The site on this penicillin-binding protein from Bacillota poses a mixed chemical problem. Its largely helical surface sets asparagines, threonines and serines beside aromatic rings and positively charged side chains. A binder has to cover the rings while offering hydrogen-bond partners to the polar groups it takes away from water.

Target sequence: MDYKISDSEWKVMEILWEKGTATQSEVMDALTEGWNKNTVYTFLSRLEHKGLVAAEGSPKRYAAVIGREECVRQEEESFLNKVYHGSAGKLVAAFVEEGRLTEKEKAMLKQLLEGMDV

The starting binder, a nanobody (VHH) of 123 residues: QLQLQESGPGLVKPSETLSLTCTVSGGSVSDIDYLWGWIRQPPGKGLEWIGDIYYIGHTGYNPSLENRVTISVDTSKNQFSLKLSSVTAADTAVYYCARIRVDQDGRQYIDVRGQGTLVTVSS

This is the structural model for those sequences.
């Protein structure tokens, strides 16, 4: 299934990944957005429809069926493909050219690049 | 084309229960993208949200009314309903049913509204 996770839906996913399983009330209580319960149900239903969340039991408990690492990887790939035509090198170059990296981050990146010659 | 039609008594005696039904045509109350809501406008006042229901039966109510409000959905008839108990003259208003869209930012807005029906509470 082709899926996109909206920013708001991602906030719900983060809660489910942290808690393992949660009721709608538990998701609602963890959110800082002040959404009412039916807004939260709407997002949970959209995520279920996308195949990213499953619900079981009475009362219903929701759980992510895809791991956070996999979702992050898919978001990274989608962004790279859309904006940088699949080139991670272009993304890194843009960050370097714009001075976005701290000195610690530059050192870490340098160490990682040296380790990649295999 | 989606249409919403309110129905129910236009006159209710004090202390009794106000009961309205909204019939949905050109769409389904079971659509996962929408909430089904009731709003009202008392004479000379602004719109007041009463509550909404998600098609699986979960409700959200205005805290000022929640002790007196029941909203329900009947998916087999493609309808949703409002009951407001123990009414007083302050409950006299034009009542509207509405379809409510939840956007990607979690904001709710009315994208379709019924024509409204006046309910008068009078002894």
């Amino acid at each position: 299934m082709d899926y996109k996770i909206s920013d708001s839906e991602w906030k719900v996913m983060e809660i489910l990944w942290e808690k393992g399983t949660a009721t709608q009330s538990e998701v609602m209580d963890a959110l800082t957005e002040g959404w009412n319960k039916n807004t939260v149900y709407t997002f949970l239903s959209r995520l279920e429809h996308k195949g990213l969340v499953a619900a079981e039991g009475s009362p219903k408990r929701y759980a992510a069926v895809i791991g956070r690492e996999e979702c992050v990887r898919q978001e990274e790939e989608s962004f790279l493909n859309k904006v940088y035509h699949g080139s991670a090198g272009k993304l890194v170059a843009a960050f370097v050219e714009e001075g976005r990296l701290t000195e610690k981050e530059k050192a870490m990146l340098k160490q990682l690049l040296e380790g990649m010659d295999v | 084309q989606l249409q919403l039609q309110e129905s129910g008594p236009g006159l209710v005696k004090p202390s009794e229960t106000l009961s309205l039904t909204c019939t949905v045509s050109g769409g389904s109350v079971s659509d996962i993208d929408y909430l089904w809501g009731w709003i009202r406008q008392p004479p000379g006042k602004g719109l007041e949200w009463i509550g909404d229901i998600y098609y699986i039966g979960h409700t959200g109510y205005n805290p000022s009314l929640e002790n007196r409000v029941t909203i329900s959905v009947d998916t087999s008839k493609n309808q949703f309903s409002l009951k407001l108990s123990s009414v007083t003259a302050a409950d006299t208003a034009v009542y509207y049913c509405a379809r409510i869209r939840v956007d990607q930012d979690g904001r709710q807005y009315i994208d379709v509204r019924g024509q409204g029906t006046l309910v008068t509470v009078s002894s």

All structures and outcomes here are computed predictions, so experiments might show something different. Residues are numbered sequentially along each chain, not by an antibody scheme.

All three binding loops take part at the start. In CDR1, binder I32 rests against target H49, D33 forms a salt bridge with target R46, and L35 touches target N38. CDR2 meets the target helix from K37 to S45. In CDR3, binder V102 lies against target T42 and F43, Q104 reaches target S6 and S8, and Q108 hydrogen-bonds to target N36 and T39. Each mutant is compared with the baseline, the best design so far.

## Mutant 1: D52Y

How does D52Y fare against the target compared with the baseline?

Prediction: It fares far worse. Binder D52, in CDR2, hydrogen-bonds to target N38. With tyrosine there, the binder cannot be placed reliably, so its new contacts are unknown. A large ring probably does not fit where the short carboxylate meets the asparagine. D52 stays.

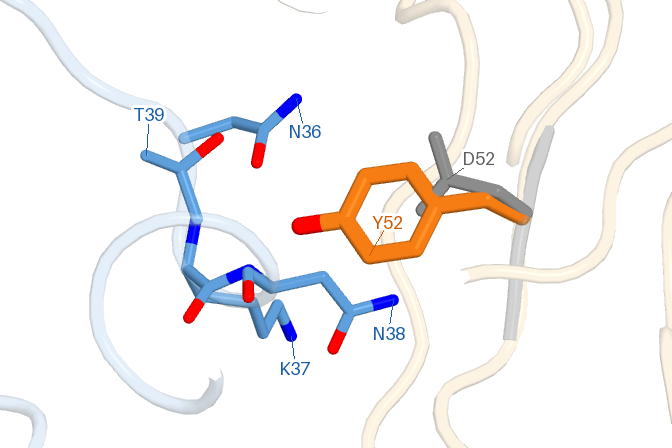
D52Y, overlaid on the baseline's pose, with the old side chain in gray, the new one in orange and target N36, K37, N38 and T39 in blue. Each close-up shows one of several predicted models, with close polar atoms joined by dashes; the discussion ignores those that don't recur across predictions.

## Mutant 2: Y54H

Can the Y54H mutant out-bind the baseline?

Prediction: No, it falls short. Binder Y54, in CDR2, lies across target Y41, T42 and S45 and hydrogen-bonds to that serine. The mutant has no dependable pose, but histidine's smaller ring plausibly cannot supply both the coverage and the reach of tyrosine. Y54 is kept.

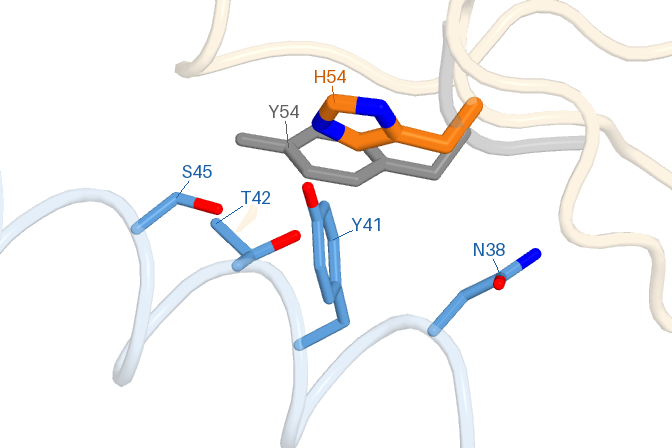
Y54H with target N38, Y41, T42 and S45.

## Mutant 3: T59G

Up, down or flat: how does T59G affect binding?

Prediction: Flat. This CDR2 residue hydrogen-bonds to target K37 through the backbone, which glycine can also do. Elsewhere, binder Y54 gains contact with target N38 and binder Q108 loses its bond to target N36. The baseline is unchanged.

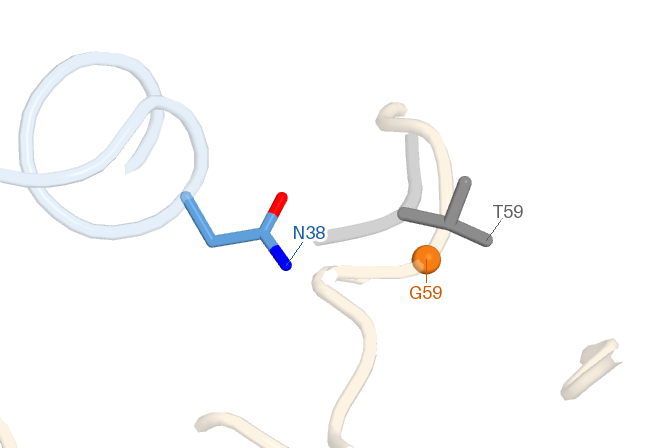
T59G beside target N38.

## Mutant 4: G60D

Which direction does affinity for the target move with G60D?

Prediction: Upward. Binder G60, in CDR2, has no side chain and only grazes target K37 and N38. Aspartate reaches target N36, resting against it and forming a hydrogen bond. A carboxylate is a good acceptor for an asparagine amide, which may account for the gain. G60D joins the baseline.

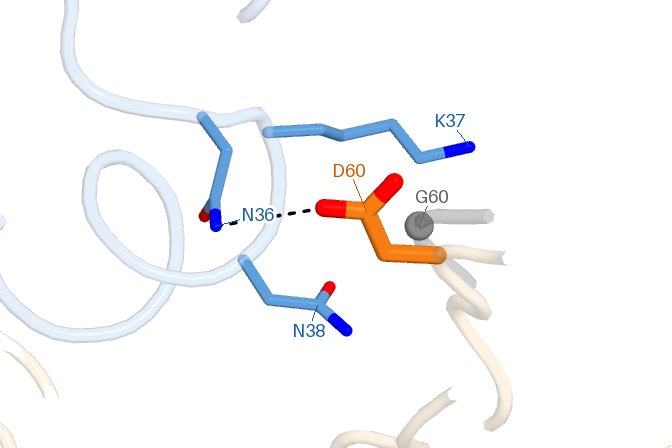
G60D with target N36, K37 and N38.

## Mutant 5: H58N

Is the nanobody a worse binder after H58N than the baseline is?

Prediction: No, it binds about the same. Binder H58, in CDR2, makes a backbone hydrogen bond to target N38 and leans on target Y41. Asparagine preserves both contacts and adds a hydrogen bond to that tyrosine, with no evident benefit. The edit is not carried forward.

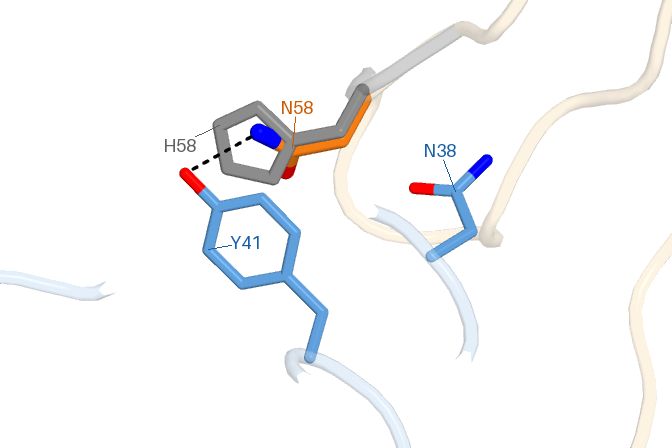
H58N with target N38 and Y41.

## Mutant 6: I32Q

How would I32Q change the binder's engagement with the target?

Prediction: It weakens engagement. In the baseline, I32 of CDR1 sits against target S45 and H49, whereas glutamine keeps only the histidine contact. A branched nonpolar side chain seems to cover this patch better than a flexible amide that is costly to remove from water. I32 stays.

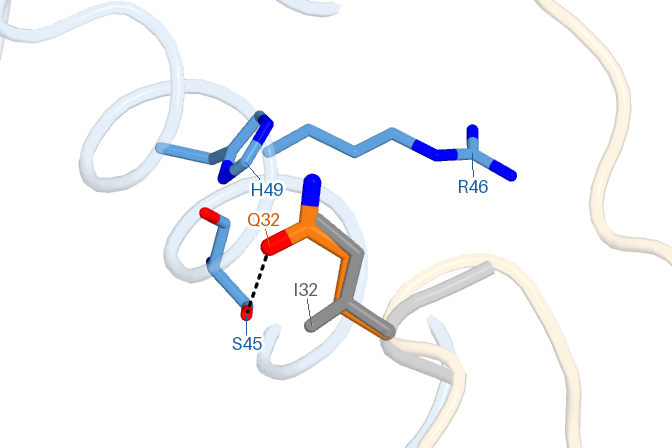
I32Q with target S45, R46 and H49.

## Mutant 7: R101Y

Briefly, how does R101Y fare compared with the baseline?

Prediction: It fares better. Binder R101, in CDR3, has no consistent target contact, and tyrosine only brushes target R46, so direct contacts do not explain the gain. In the starting design, however, the two arginines lie close together, which suggests that a neutral side chain relieves charge repulsion. The baseline becomes G60D+R101Y.

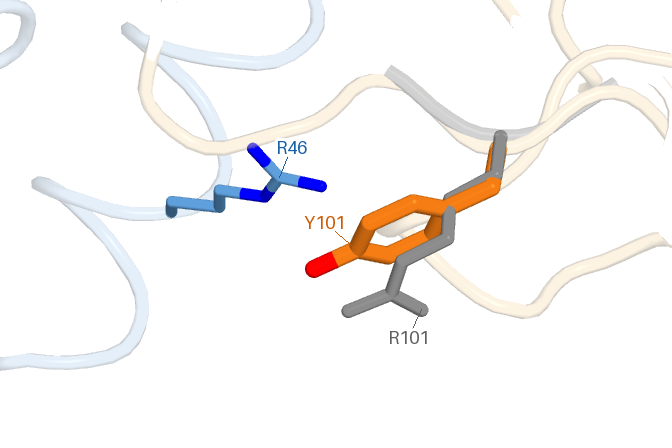
R101Y beside target R46.

## Mutant 8: I32P

Can I32P make the nanobody out-bind the baseline?

Prediction: No, it falls far short. Binder I32 now touches target S45, R46 and H49, and proline retains only the last. As with glutamine, less of the helix is covered. Proline also restricts the backbone and removes its amide hydrogen, so distortion of CDR1 may add to the loss. The edit is dropped.

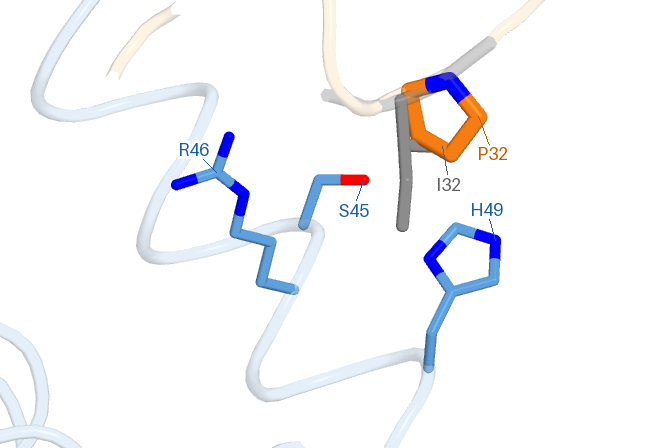
I32P with target S45, R46 and H49.

## Mutant 9: I53N

Is binding up, down or flat with I53N?

Prediction: Flat. Either residue at this CDR2 position only skims target N38. Binder Y54 gains contact with target N38, binder D60 trades its bond to target N36 for contact with target K37, and binder I32 loses touch with target R46. These shifts may offset one another. I53 remains.

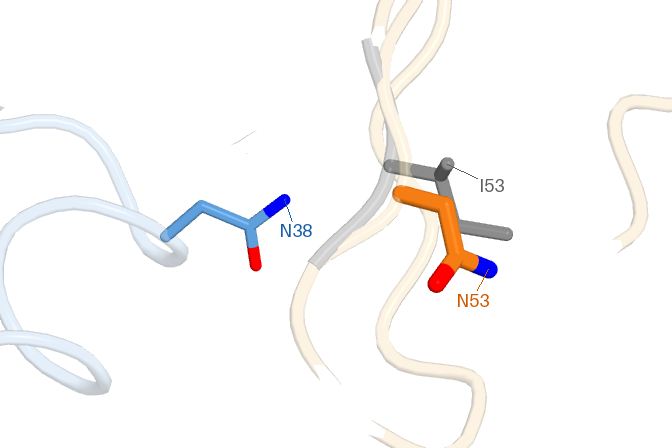
I53N beside target N38.

## Mutant 10: H58S

Which way does affinity move with H58S?

Prediction: Upward. Serine keeps the backbone bond to target N38 and the contact with target Y41. It gives up the hydrogen bond that histidine makes to that tyrosine in the current baseline and forms another with target N38. Its short hydroxyl-bearing side chain appears well placed for the amide. The baseline becomes H58S+G60D+R101Y.

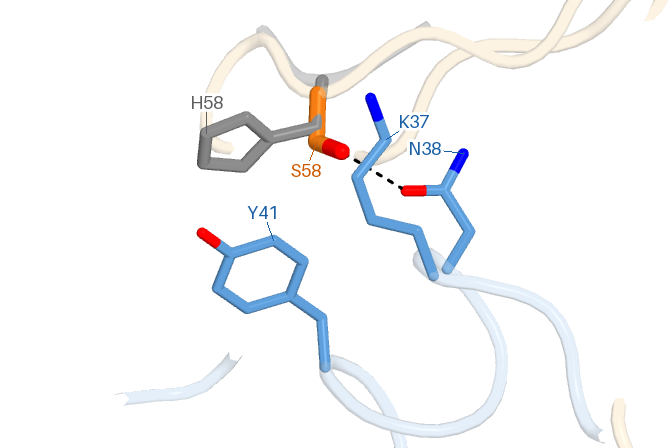
H58S with target K37, N38 and Y41.

## Mutant 11: Q104E

Does Q104E leave the nanobody a worse binder than the baseline?

Prediction: No, it binds about the same. This CDR3 position holds target S8 through a backbone hydrogen bond, which survives the change from amide to carboxylate. Glutamate also rests against target S6, to no clear advantage. Q104 stays.

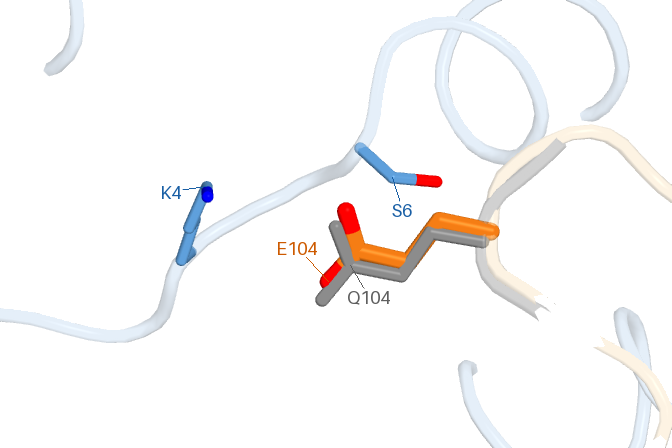
Q104E with target K4 and S6.

## Mutant 12: S58W

What would S58W do to engagement with the target?

Prediction: It weakens engagement greatly. Tryptophan keeps the backbone bond to target N38 and still touches target Y41, but serine's additional bond to the asparagine is gone. Binder I56 also loses contact with target Y41, and binder I32 with target S45, although binder D33 gains packing against target R46. The bulky ring may shift how the whole binder sits. S58 is kept.

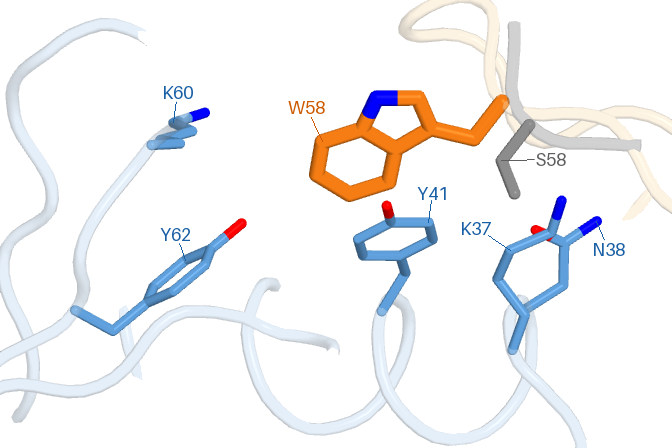
S58W with target K37, N38, Y41, K60 and Y62.

## Mutant 13: T59A

In short, how does T59A fare against the baseline?

Prediction: It fares about equally. Like glycine, alanine preserves the backbone bond to target K37, suggesting that the threonine side chain matters little. Binder D60 gains a salt bridge with that lysine, while binder D52 loses its bond to target N38. The baseline keeps T59.

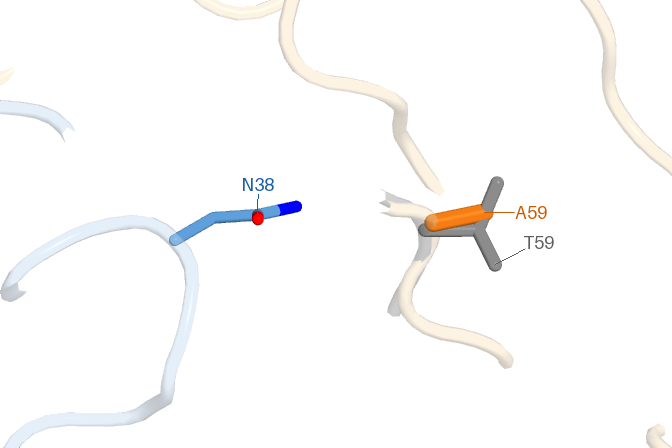
T59A beside target N38.

## Mutant 14: I53H

Can the I53H mutant bind more tightly than the baseline?

Prediction: No, it ties. Histidine, like isoleucine and asparagine, makes only glancing contact with target N38. New packing of binder Y54 against target N38 and binder V102 against target T39 brings no apparent gain. The edit is set aside.

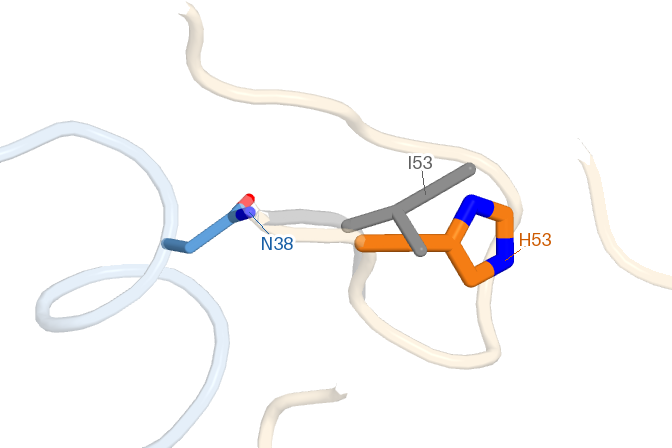
I53H beside target N38.

## Mutant 15: D103G

Up, down or flat: where does D103G take binding?

Prediction: Flat. Aspartate and glycine at this CDR3 position both lie at the fringe of target F43 and R46, so there is probably little to lose. Elsewhere, binder D33 adds a backbone bond to target R46, and binder D60 and V102 touch target N38 and T39 respectively, without changing the outcome. D103 stays.

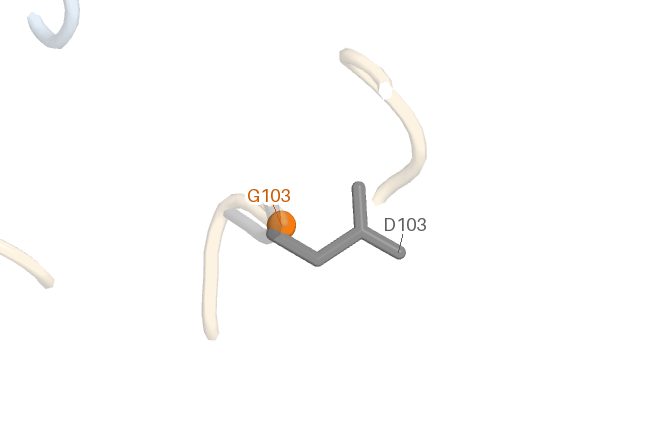
D103G, with no target residue near enough to be drawn.

## Mutant 16: Q108Y

In which direction does Q108Y move affinity?

Prediction: Nowhere; it stays put. Binder Q108, in CDR3, hydrogen-bonds to target N36 and T39, and tyrosine keeps only the threonine bond. A new backbone bond from binder D33 to target R46 and contact between binder D60 and target N38 may compensate. Q108 remains.

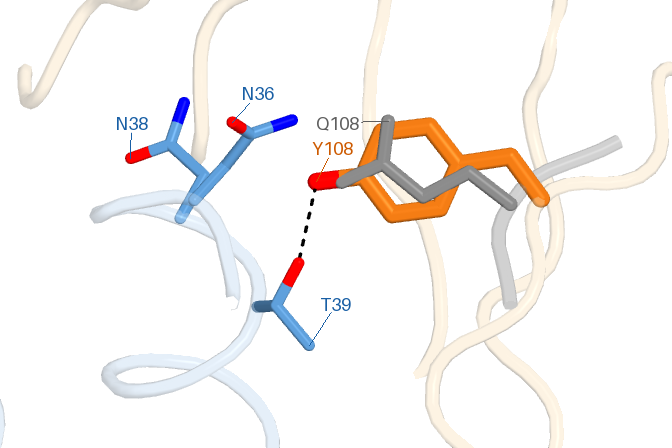
Q108Y with target N36, N38 and T39.

## Mutant 17: S58I

Is the S58I mutant a worse binder than the baseline?

Prediction: Yes, it binds worse. Isoleucine keeps the backbone bond to target N38 and lies against target K37 and Y41, but it has no hydroxyl for the additional bond to the asparagine. Of the residues tried here, only serine makes that bond, a likely reason for its advantage. S58 stays.

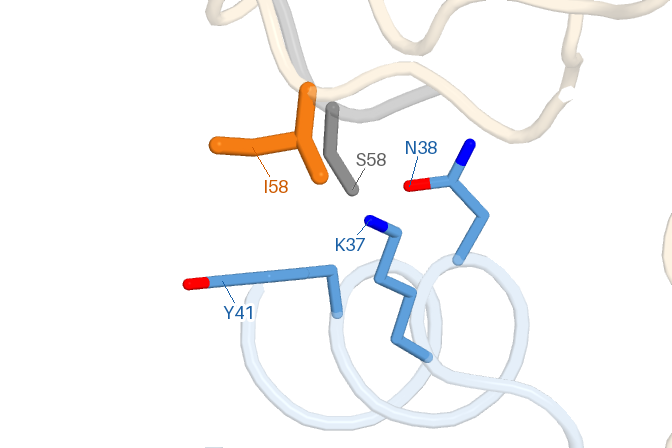
S58I with target K37, N38 and Y41.

## Mutant 18: D33E

How would D33E alter the binder's engagement?

Prediction: It leaves engagement essentially unchanged. Both acids at this CDR1 position form a salt bridge with target R46. The longer glutamate adds packing and a backbone bond to the arginine, while binder I32 loses contact with it. The shared charge may matter more than length. D33 is kept.

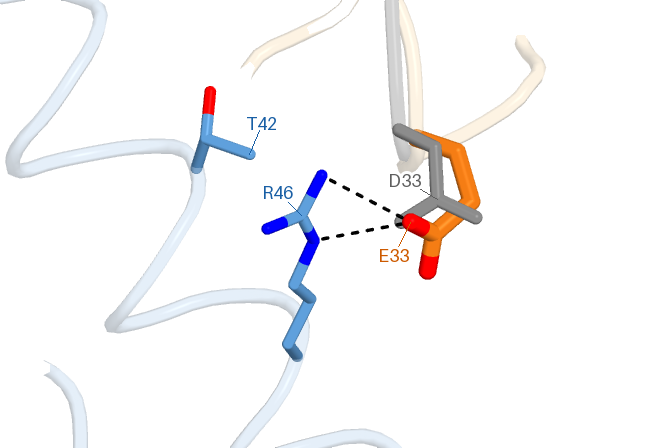
D33E with target T42 and R46.

## The resulting design

The best design overall is H58S+G60D+R101Y. It is predicted to bind far better than the start, with moderate confidence in the modelled interface.

Final sequence: QLQLQESGPGLVKPSETLSLTCTVSGGSVSDIDYLWGWIRQPPGKGLEWIGDIYYIGSTDYNPSLENRVTISVDTSKNQFSLKLSSVTAADTAVYYCARIYVDQDGRQYIDVRGQGTLVTVSS

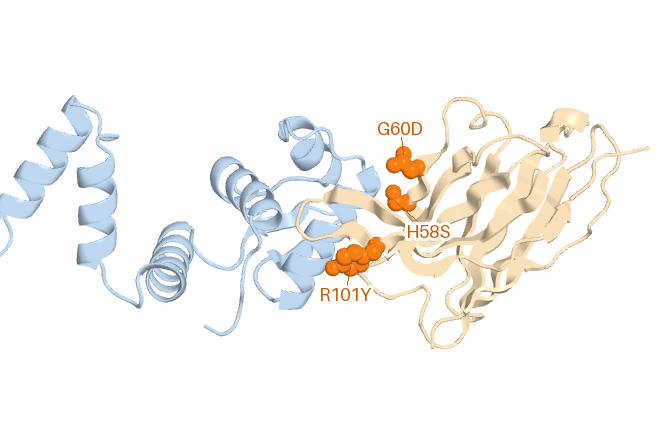
The whole final complex, with the target in pale blue, the binder in pale orange and the side chains of H58S+G60D+R101Y as orange spheres.

What does this target want from a binder? Around target N36 and N38, the predictions favor short polar side chains in CDR2: aspartate at binder positions 52 and 60, and serine at 58. Further along the helix they favor broader packing, with tyrosine at binder position 54 covering target Y41, T42 and S45, and isoleucine at 32 covering target S45, R46 and H49. Target R46 pairs with either acid at binder position 33, and tyrosine is preferred to arginine at nearby binder position 101. Binder V102 also sits in the interface, though no mutant tests it.

The predictions tolerate the edits tried at binder positions 53 and 103, which hardly meet the target, at 59 and 104, which bond through the backbone, and at 108, where the bond to target T39 survives. They favor avoiding a large ring at binder position 52, bulky nonpolar side chains at 58, histidine at 54, and glutamine or especially proline at 32.